User: The target is ferrous iron transport protein A from the Bacteroidota/Chlorobiota group: MITNPVALSKAAKGSRLVIVEVPEGRARAQLLRLGVTKGELIRCLERLPGGTVVILKHRQEIAIGVGLAAHILVVHAGAEQQGRRS
The starting binder is a nanobody: ELQLVESGGGLVQAGGSLTVSCAASGSDISRLNAGWSRQAPGKERELVAEILYDGTINYADTVKGRFTISRDNAKNTLYLQMNSLKPEDTAMYYCAAAKRLGDTSIAIIYWGQGTQVTVSG

Predicted starting complex, target first:
Amino acid sequence: MITNPVALSKAAKGSRLVIVEVPEGRARAQLLRLGVTKGELIRCLERLPGGTVVILKHRQEIAIGVGLAAHILVVHAGAEQQGRRS
Amino acid sequence: ELQLVESGGGLVQAGGSLTVSCAASGSDISRLNAGWSRQAPGKERELVAEILYDGTINYADTVKGRFTISRDNAKNTLYLQMNSLKPEDTAMYYCAAAKRLGDTSIAIIYWGQGTQVTVSG
Repeated sequence: MITNPVALSKAAKGSRLVIVEVPEGRARAQLLRLGVTKGELIRCLERLPGGTVVILKHRQEIAIGVGLAAHILVVHAGAEQQGRRS
Repeated sequence: ELQLVESGGGLVQAGGSLTVSCAASGSDISRLNAGWSRQAPGKERELVAEILYDGTINYADTVKGRFTISRDNAKNTLYLQMNSLKPEDTAMYYCAAAKRLGDTSIAIIYWGQGTQVTVSG
């Protein structure tokens, strides 16, 4: 089941996430190039001090600053952690 | 494109010292946040040391006082001097650097292939 959307800046470490919304602006084009766009699956690898979020998309580790991450909306895919071990 | 190549790993006795190096090409490492992480078998990768573009240096508590991170801007190379080595320091050591995309807060994290450090005894 899809849960309520949350900001990427609040996503749980290790979680699998589906992108719901990406803010307008110059960062949108760079995110699109990286495949970080509505409907795409990402994994939250780490939240760093200061709020920077490290995500995994395809095979790239991407750091997203807290200000931008606060405006990217995601939902937890959830099922991988509930139904799978590893 | 930024490439990172580690070297200098090897077998060392407990209490010994070792320096690992990370040669960067394709970008000036002094303008990036860069650092060292390690991963032992069966464990999660952990940040060991980092040096930020503004010169700020941070260490993991487990290595403070024993490890020193530095960079040589002329050689575009990052170093980790490891002293008073313990068997629990045994791991694959990875160099990493974050390269920002344009005038945004998005950065791609580049990793080296790793260099093995094994501490016996």
Where do they meet?

Advisor: The binder's CDR3 loop runs along a target strand, with Ser105, Ala107 and Ile109 making backbone hydrogen bonds to target Gly65, Ala63 and Glu61. Binder Leu101, Ile106 and Ile108 cover a helical patch formed by target Ala27, Gln30, Leu31, Leu34 and Leu68. Binder Asp103 forms a salt bridge with target Arg26, while framework residues Arg45 and Trp111 engage target Glu61.

Numbering is sequential along each chain, not an antibody scheme. All structures and outcomes are computed rather than measured, with changes in binding reflecting how a structure prediction model rates each variant's interface.

User: The first mutant combines N58Y and A107G. What happens?

Advisor: Asn58, in CDR2, has no stable contact, and Ala107 pairs with the backbone of target Ala63. By the model, this mutant is more likely to bind, and it becomes the working design. Gly107 keeps the backbone bond, Tyr58 and framework Leu47 rest on target Pro49, and binder Thr104 reaches target Ala27. Aromatic rings stack well on proline, which may help, but the two swaps cannot be separated here.

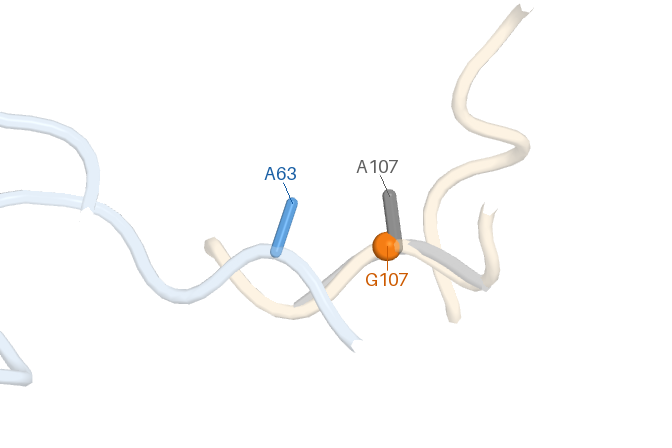
A107G beside target Ala63, with the old side chain in gray, the new in orange and the target in blue. Here and below, any dashes link polar atoms that lie close in one sampled model; only those that persist from model to model count as bonds in the text.

User: What about S105Y?

Advisor: Ser105 bonds to target Gly65 through its backbone. Predicted binding becomes far less likely, so serine stays. Tyr105 keeps that bond and lies against target Gly65, Gly67 and Leu68, while binder Leu101 loses target Gln30. The ring may be too bulky to fit without disturbing the loop.

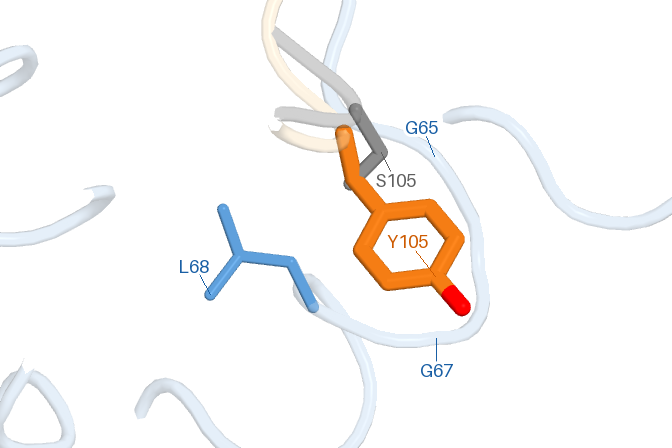
S105Y with target Gly65, Gly67 and Leu68.

User: And I109R?

Advisor: Ile109 lies across target Val54, Glu61 and Ala63. The model finds this mutant more likely to bind, and Arg109 joins the working design. It retains the backbone bond and the packing on Val54 and Glu61, and adds salt bridges to target Glu46 and Glu61. A long stem with a positive tip probably suits a hydrophobic spot flanked by acids. That apparently outweighs binder Arg45 losing its bridge to Glu61, and Leu101 and Thr104 losing target Gln30 and Ala27.

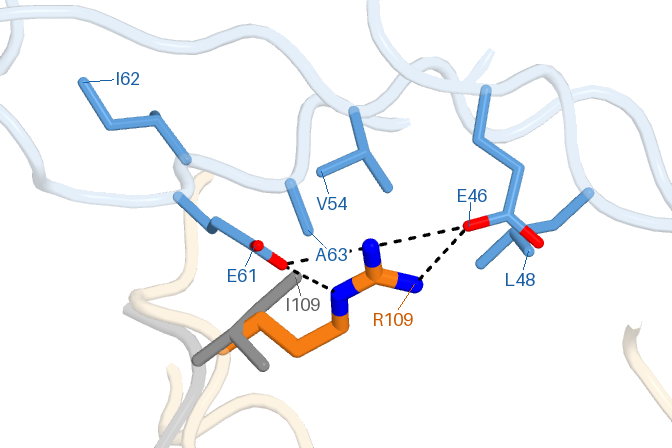
I109R with target Glu46, Val54 and Glu61.

User: How do S105G and R109V fare together?

Advisor: Ser105 pairs with target Gly65, and Arg109 bridges both target glutamates. The pair is predicted less likely to bind and is dropped. Both backbone bonds survive, but Val109 cannot form salt bridges, and binder Leu101 leaves target Leu34. The missing charge is a plausible cause, although this mutant alone cannot establish that.

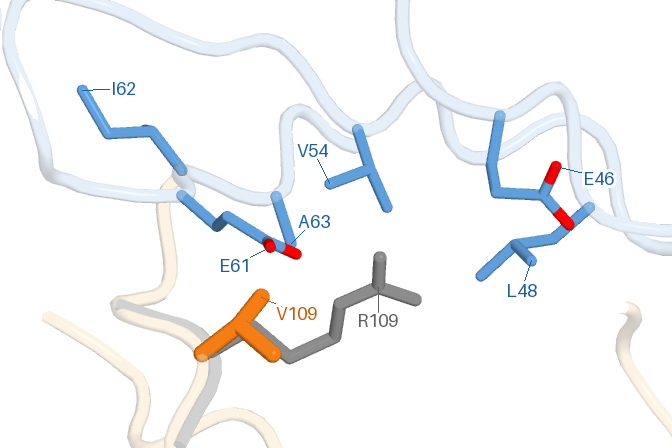
R109V with target Glu46, Val54 and Glu61.

User: What does S105G do alone?

Advisor: Ser105 holds target Gly65 by its backbone only. The modelled chance of binding is about the same, and serine is retained. Gly105 makes the same bond, so the side chain seems dispensable. Binder Leu101 leaves target Leu34 here too, which points to R109V as the cause of the previous decline.

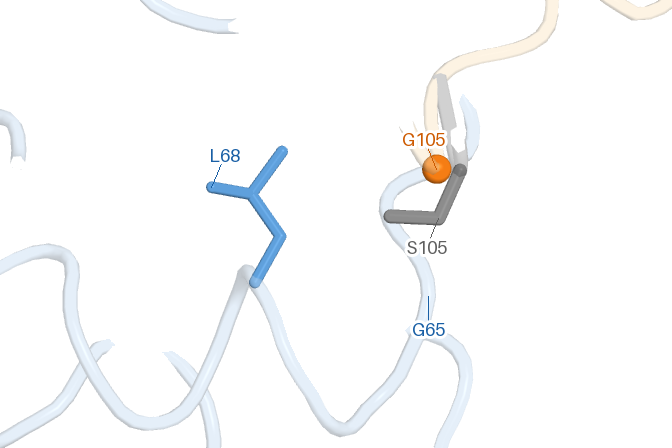
S105G with target Gly65 and Leu68.

User: What about D103N with R109S?

Advisor: In the working design, Asp103 only grazes target Arg26, while Arg109 holds target Glu46, Val54 and Glu61. This mutant comes out far less likely to bind in the model. Its placement is too uncertain to read contacts from. Serine lacks arginine's reach and charge, but either swap could contribute.

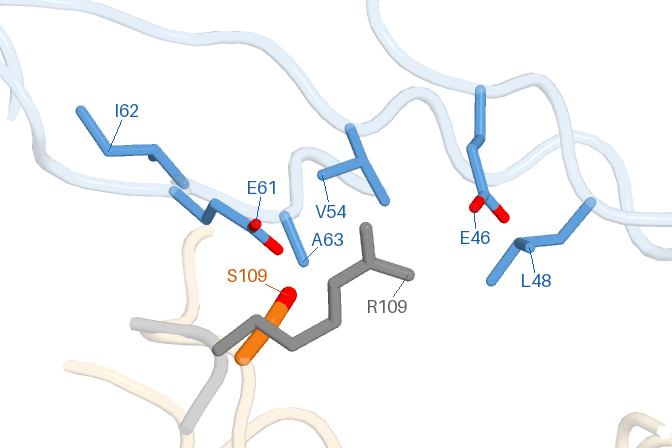
R109S with target Glu46, Val54 and Glu61.

User: And L101Y?

Advisor: Leu101 rests on target Leu34. Tyrosine makes binding less likely, by the model. It only skims target Gln30 and Leu34, suggesting that a flat ring fits this helix less well than a branched aliphatic side chain.

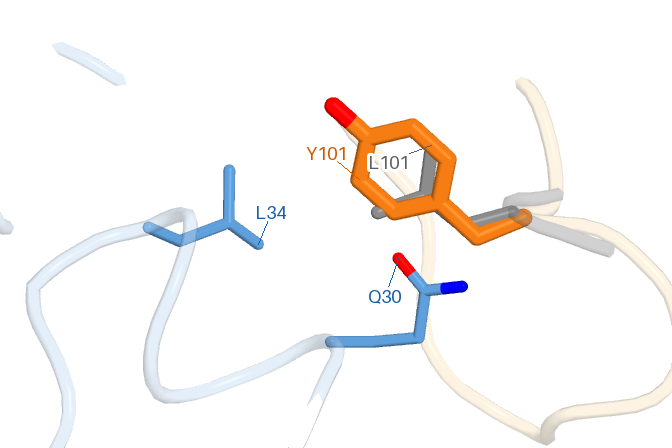
L101Y with target Gln30 and Leu34.

User: What does T104R do?

Advisor: Thr104 lies against target Arg26. The prediction is essentially unchanged, and threonine stays. Arg104 finds no lasting partner, while binder Asp103 and Ser105 pick up target Ala27 and Leu68, respectively. Threonine's contact appears to be minor or replaceable.

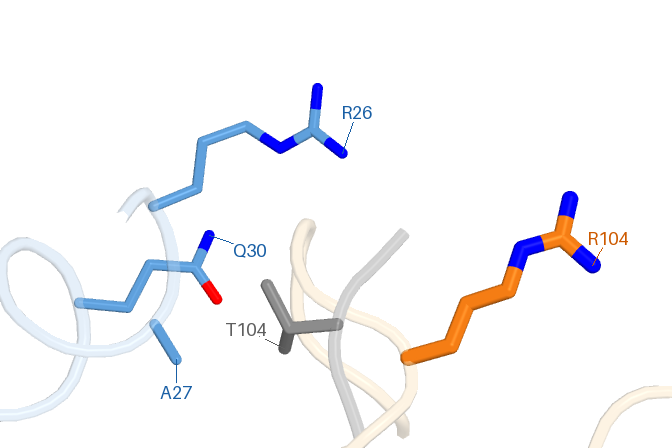
T104R with target Arg26, Ala27 and Gln30.

User: How about D103L?

Advisor: Asp103 has just a glancing contact with target Arg26. The model rates the mutant far less likely to bind. Leu103 brushes Arg26 much as aspartate does, so the contacts do not explain the drop. Aspartate might support the loop's shape or offer longer-range attraction to Arg26.

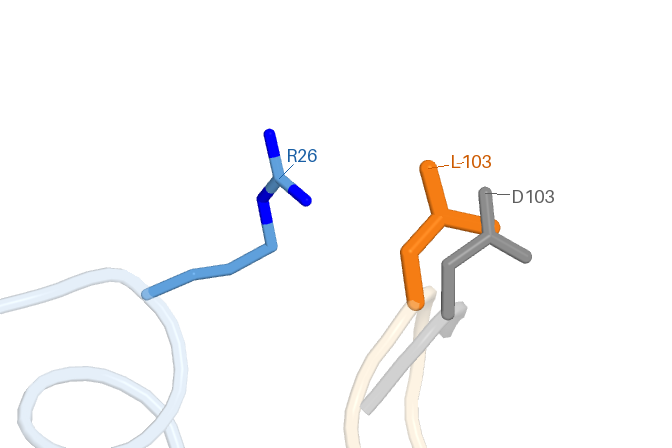
D103L with target Arg26.

User: And R109Q?

Advisor: Arg109 covers target Val54 and pairs with Glu46 and Glu61. With glutamine, predicted binding is much less likely, and no reliable arrangement of the complex emerges. Glutamine is fairly long and polar but neutral, so hydrogen bonding alone seems unable to replace arginine's charge and packing.

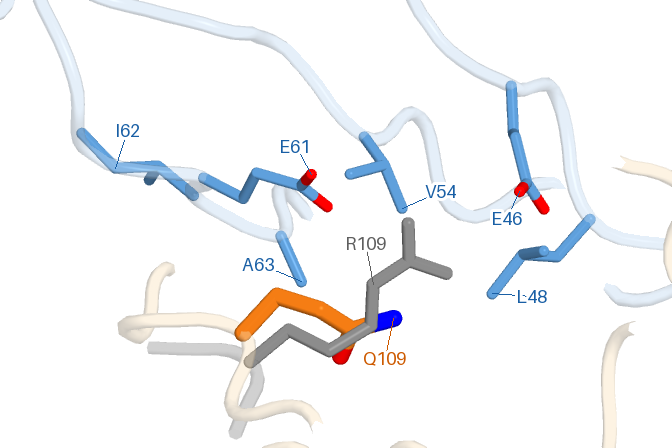
R109Q with target Glu46, Val54 and Glu61.

User: What about R109V by itself?

Advisor: This again removes the arginine bridging target Glu46 and Glu61. The mutant is less likely to bind, according to the model, as it is alongside S105G. Val109 keeps the backbone bond and touches target Glu61 and Ala63, and binder Arg45 regains its bridge to Glu61. Nothing replaces the bridge to Glu46, which may be why the compensation falls short.

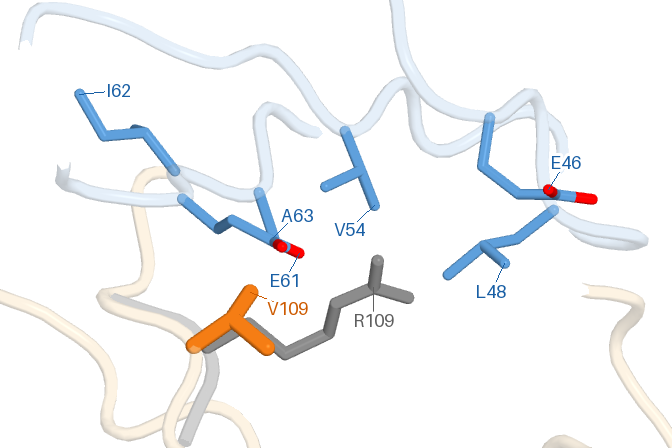
R109V with target Glu46, Glu61 and Ala63.

User: What happens with D103W?

Advisor: Asp103 sits just within reach of target Arg26. The computed likelihood of binding falls sharply. The binder shifts, with Trp103 lying on target Val66 and Gly67 and making backbone bonds to Gly67 and Leu68. Binder Arg109 loses its bridge to target Glu61, Leu101 loses Leu34, and Ile106 moves from Ala27 toward Gln30 and Leu34. The new contacts seem to come at the expense of the established fit.

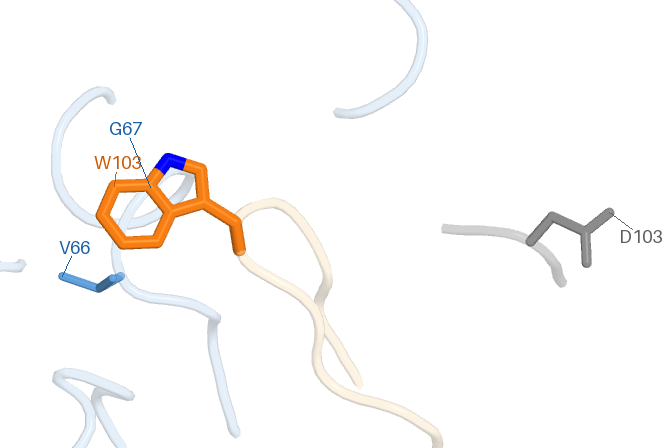
D103W with target Val66 and Gly67, the old binder overlaid on the new pose.

User: And D103Q together with G107E?

Advisor: Asp103 skims target Arg26, and Gly107 pairs with target Ala63. Binding is far less likely in the prediction. Gln103 hydrogen bonds to Arg26 and rests against it, and Glu107 keeps the backbone bond, so the contacts offer no clear explanation. Losing aspartate could be responsible, as could crowding the paired strands with a charged side chain.

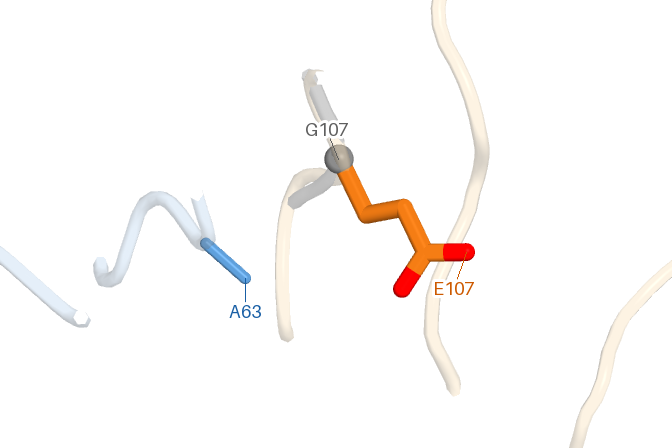
G107E with target Ala63.

User: How does Y58N with R109V do?

Advisor: Tyr58 sits on target Pro49, and Arg109 bridges target Glu46 and Glu61. The model makes this mutant far less likely to bind. Asn58 still touches Pro49, and Val109 makes the same contacts as it does alone. Because the decline exceeds that of R109V alone, tyrosine probably contributes, perhaps by offering proline a broader face.

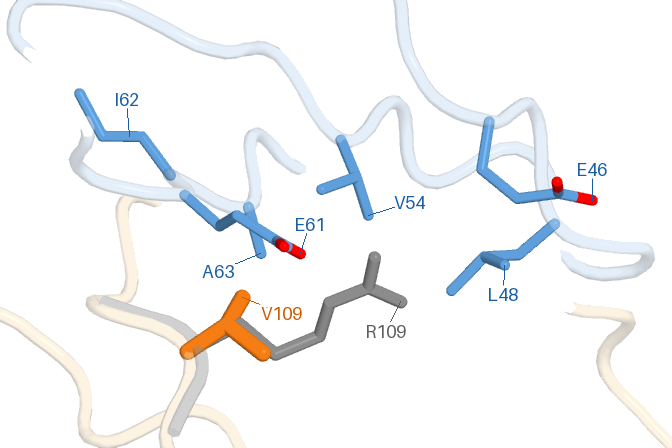
R109V with target Glu46, Glu61 and Ala63.

User: What about T104N plus G107M?

Advisor: Thr104 touches target Arg26, and Gly107 bonds to target Ala63. Together, the swaps leave the binder much less likely to bind, by the model. Asn104 has no persistent contact, while Met107 preserves the backbone bond. Since T104R loses the same contact harmlessly, bulk at 107 is the likelier cause, though no mutant isolates it.

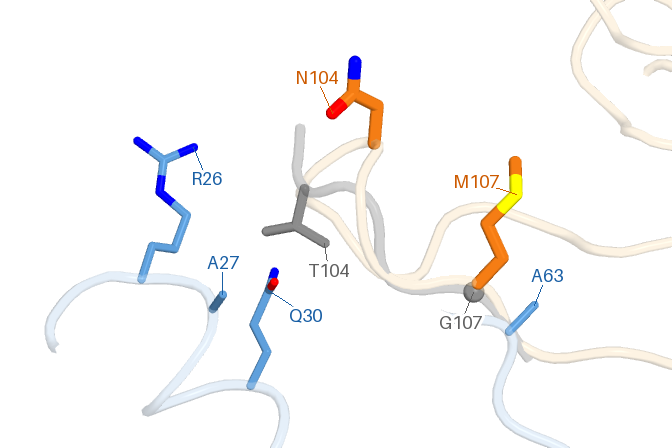
G107M and T104N with target Arg26, Ala27, Gln30 and Ala63.

User: And R109T?

Advisor: Arg109 spans target Glu46, Val54 and Glu61. Threonine brings a large drop in the predicted chance of binding, and the model cannot place the binder with confidence. Threonine resembles valine in shape but is more polar, so it may sacrifice hydrophobic packing as well as charge.

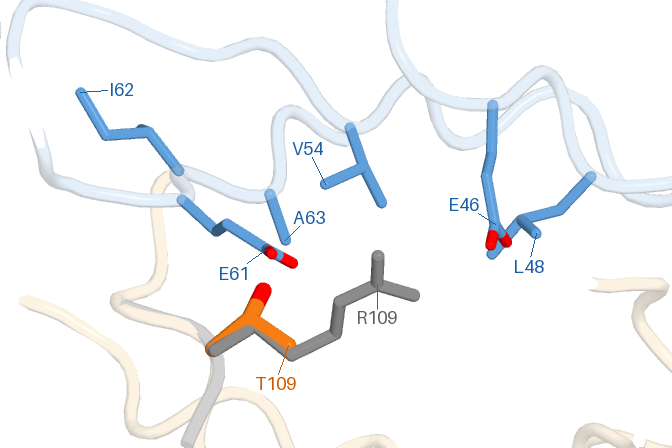
R109T with target Glu46, Val54 and Glu61.

User: What does A98I do?

Advisor: Ala98, near the start of CDR3, hardly reaches target Ala63. This mutant is more likely to bind, by the model, and Ile98 enters the working design. It now sits against Ala63, so the larger hydrophobic side chain probably fills a gap beside the paired strands.

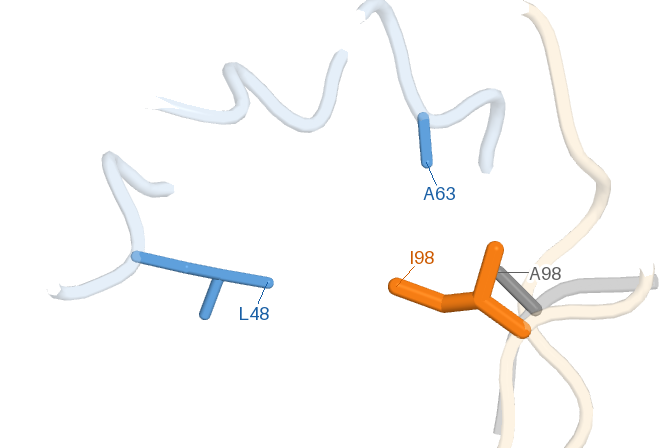
A98I with target Leu48 and Ala63.

User: How about R109W?

Advisor: Arg109 combines packing on target Val54 with bridges to Glu46 and Glu61. The model judges the mutant far less likely to bind, so arginine remains. Trp109 keeps the backbone bond and spreads over target Glu46, Leu48, Val54 and Glu61. Covering two acids without balancing their charge is probably costly.

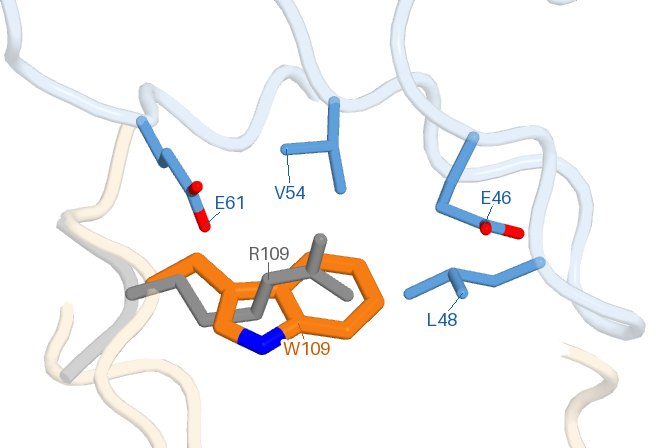
R109W with target Glu46, Leu48, Val54 and Glu61.

User: And E50R?

Advisor: Glu50, in CDR2, lightly brushes target Leu48 and Pro49. Predicted binding is about as likely as before, and the swap is not kept. Arg50 leans on Leu48 and hydrogen bonds to the backbone of Pro49. The cost of immobilizing a flexible, charged side chain may cancel those gains.

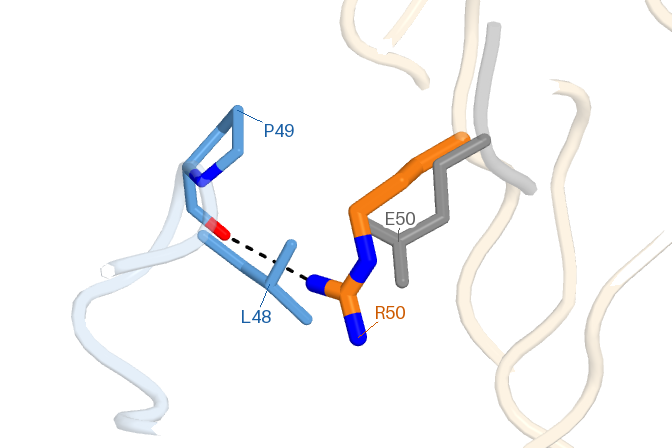
E50R with target Leu48 and Pro49.

User: Which design is best overall?

Advisor: It is the working design carrying N58Y, A98I, A107G and I109R: ELQLVESGGGLVQAGGSLTVSCAASGSDISRLNAGWSRQAPGKERELVAEILYDGTIYYADTVKGRFTISRDNAKNTLYLQMNSLKPEDTAMYYCAAIKRLGDTSIGIRYWGQGTQVTVSG
By the model, it is far more likely to bind than the starting nanobody, and its interface is confidently predicted. Its framework also takes part, with salt bridges from Glu44 to target Lys13 and from Arg45 to target Glu61, and a hydrogen bond from Trp111 to Glu61.

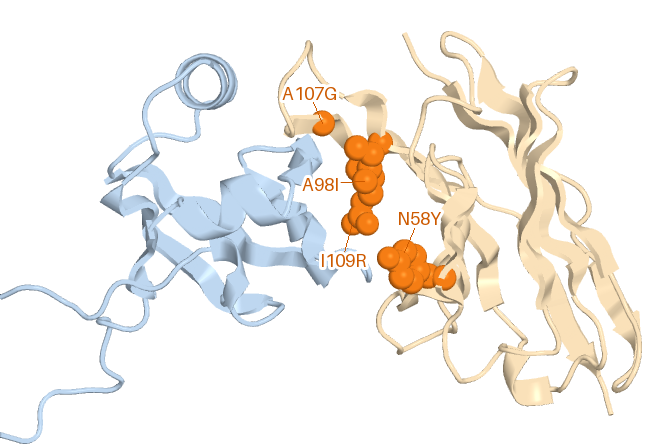
The whole final complex, with the target in pale blue, the binder in pale orange and the changed side chains as orange spheres.

User: What does this target want from a binder?

Advisor: The predictions favor a CDR3 whose backbone at 105, 107 and 109 pairs with target Gly65, Ala63 and Glu61. The clearest preference is arginine at binder position 109, crossing target Val54 to reach Glu46 and Glu61. They also favor isoleucine at 98 against target Ala63, probably tyrosine at 58 against target Pro49, and leucine over tyrosine at 101. Binder Ile106 and Ile108 supply further hydrophobic contact with the helical patch, though neither is varied.

Serine or glycine suits binder position 105, aspartate is preferred at 103 despite its faint contact, and 104 and 50 each tolerate arginine. Glycine looks safest at 107, on evidence from paired swaps only. The predictions argue against neutral residues at 109, large hydrophobic ones at 103, and bulk at 105 and probably 107, even where the new side chain touches more of the target.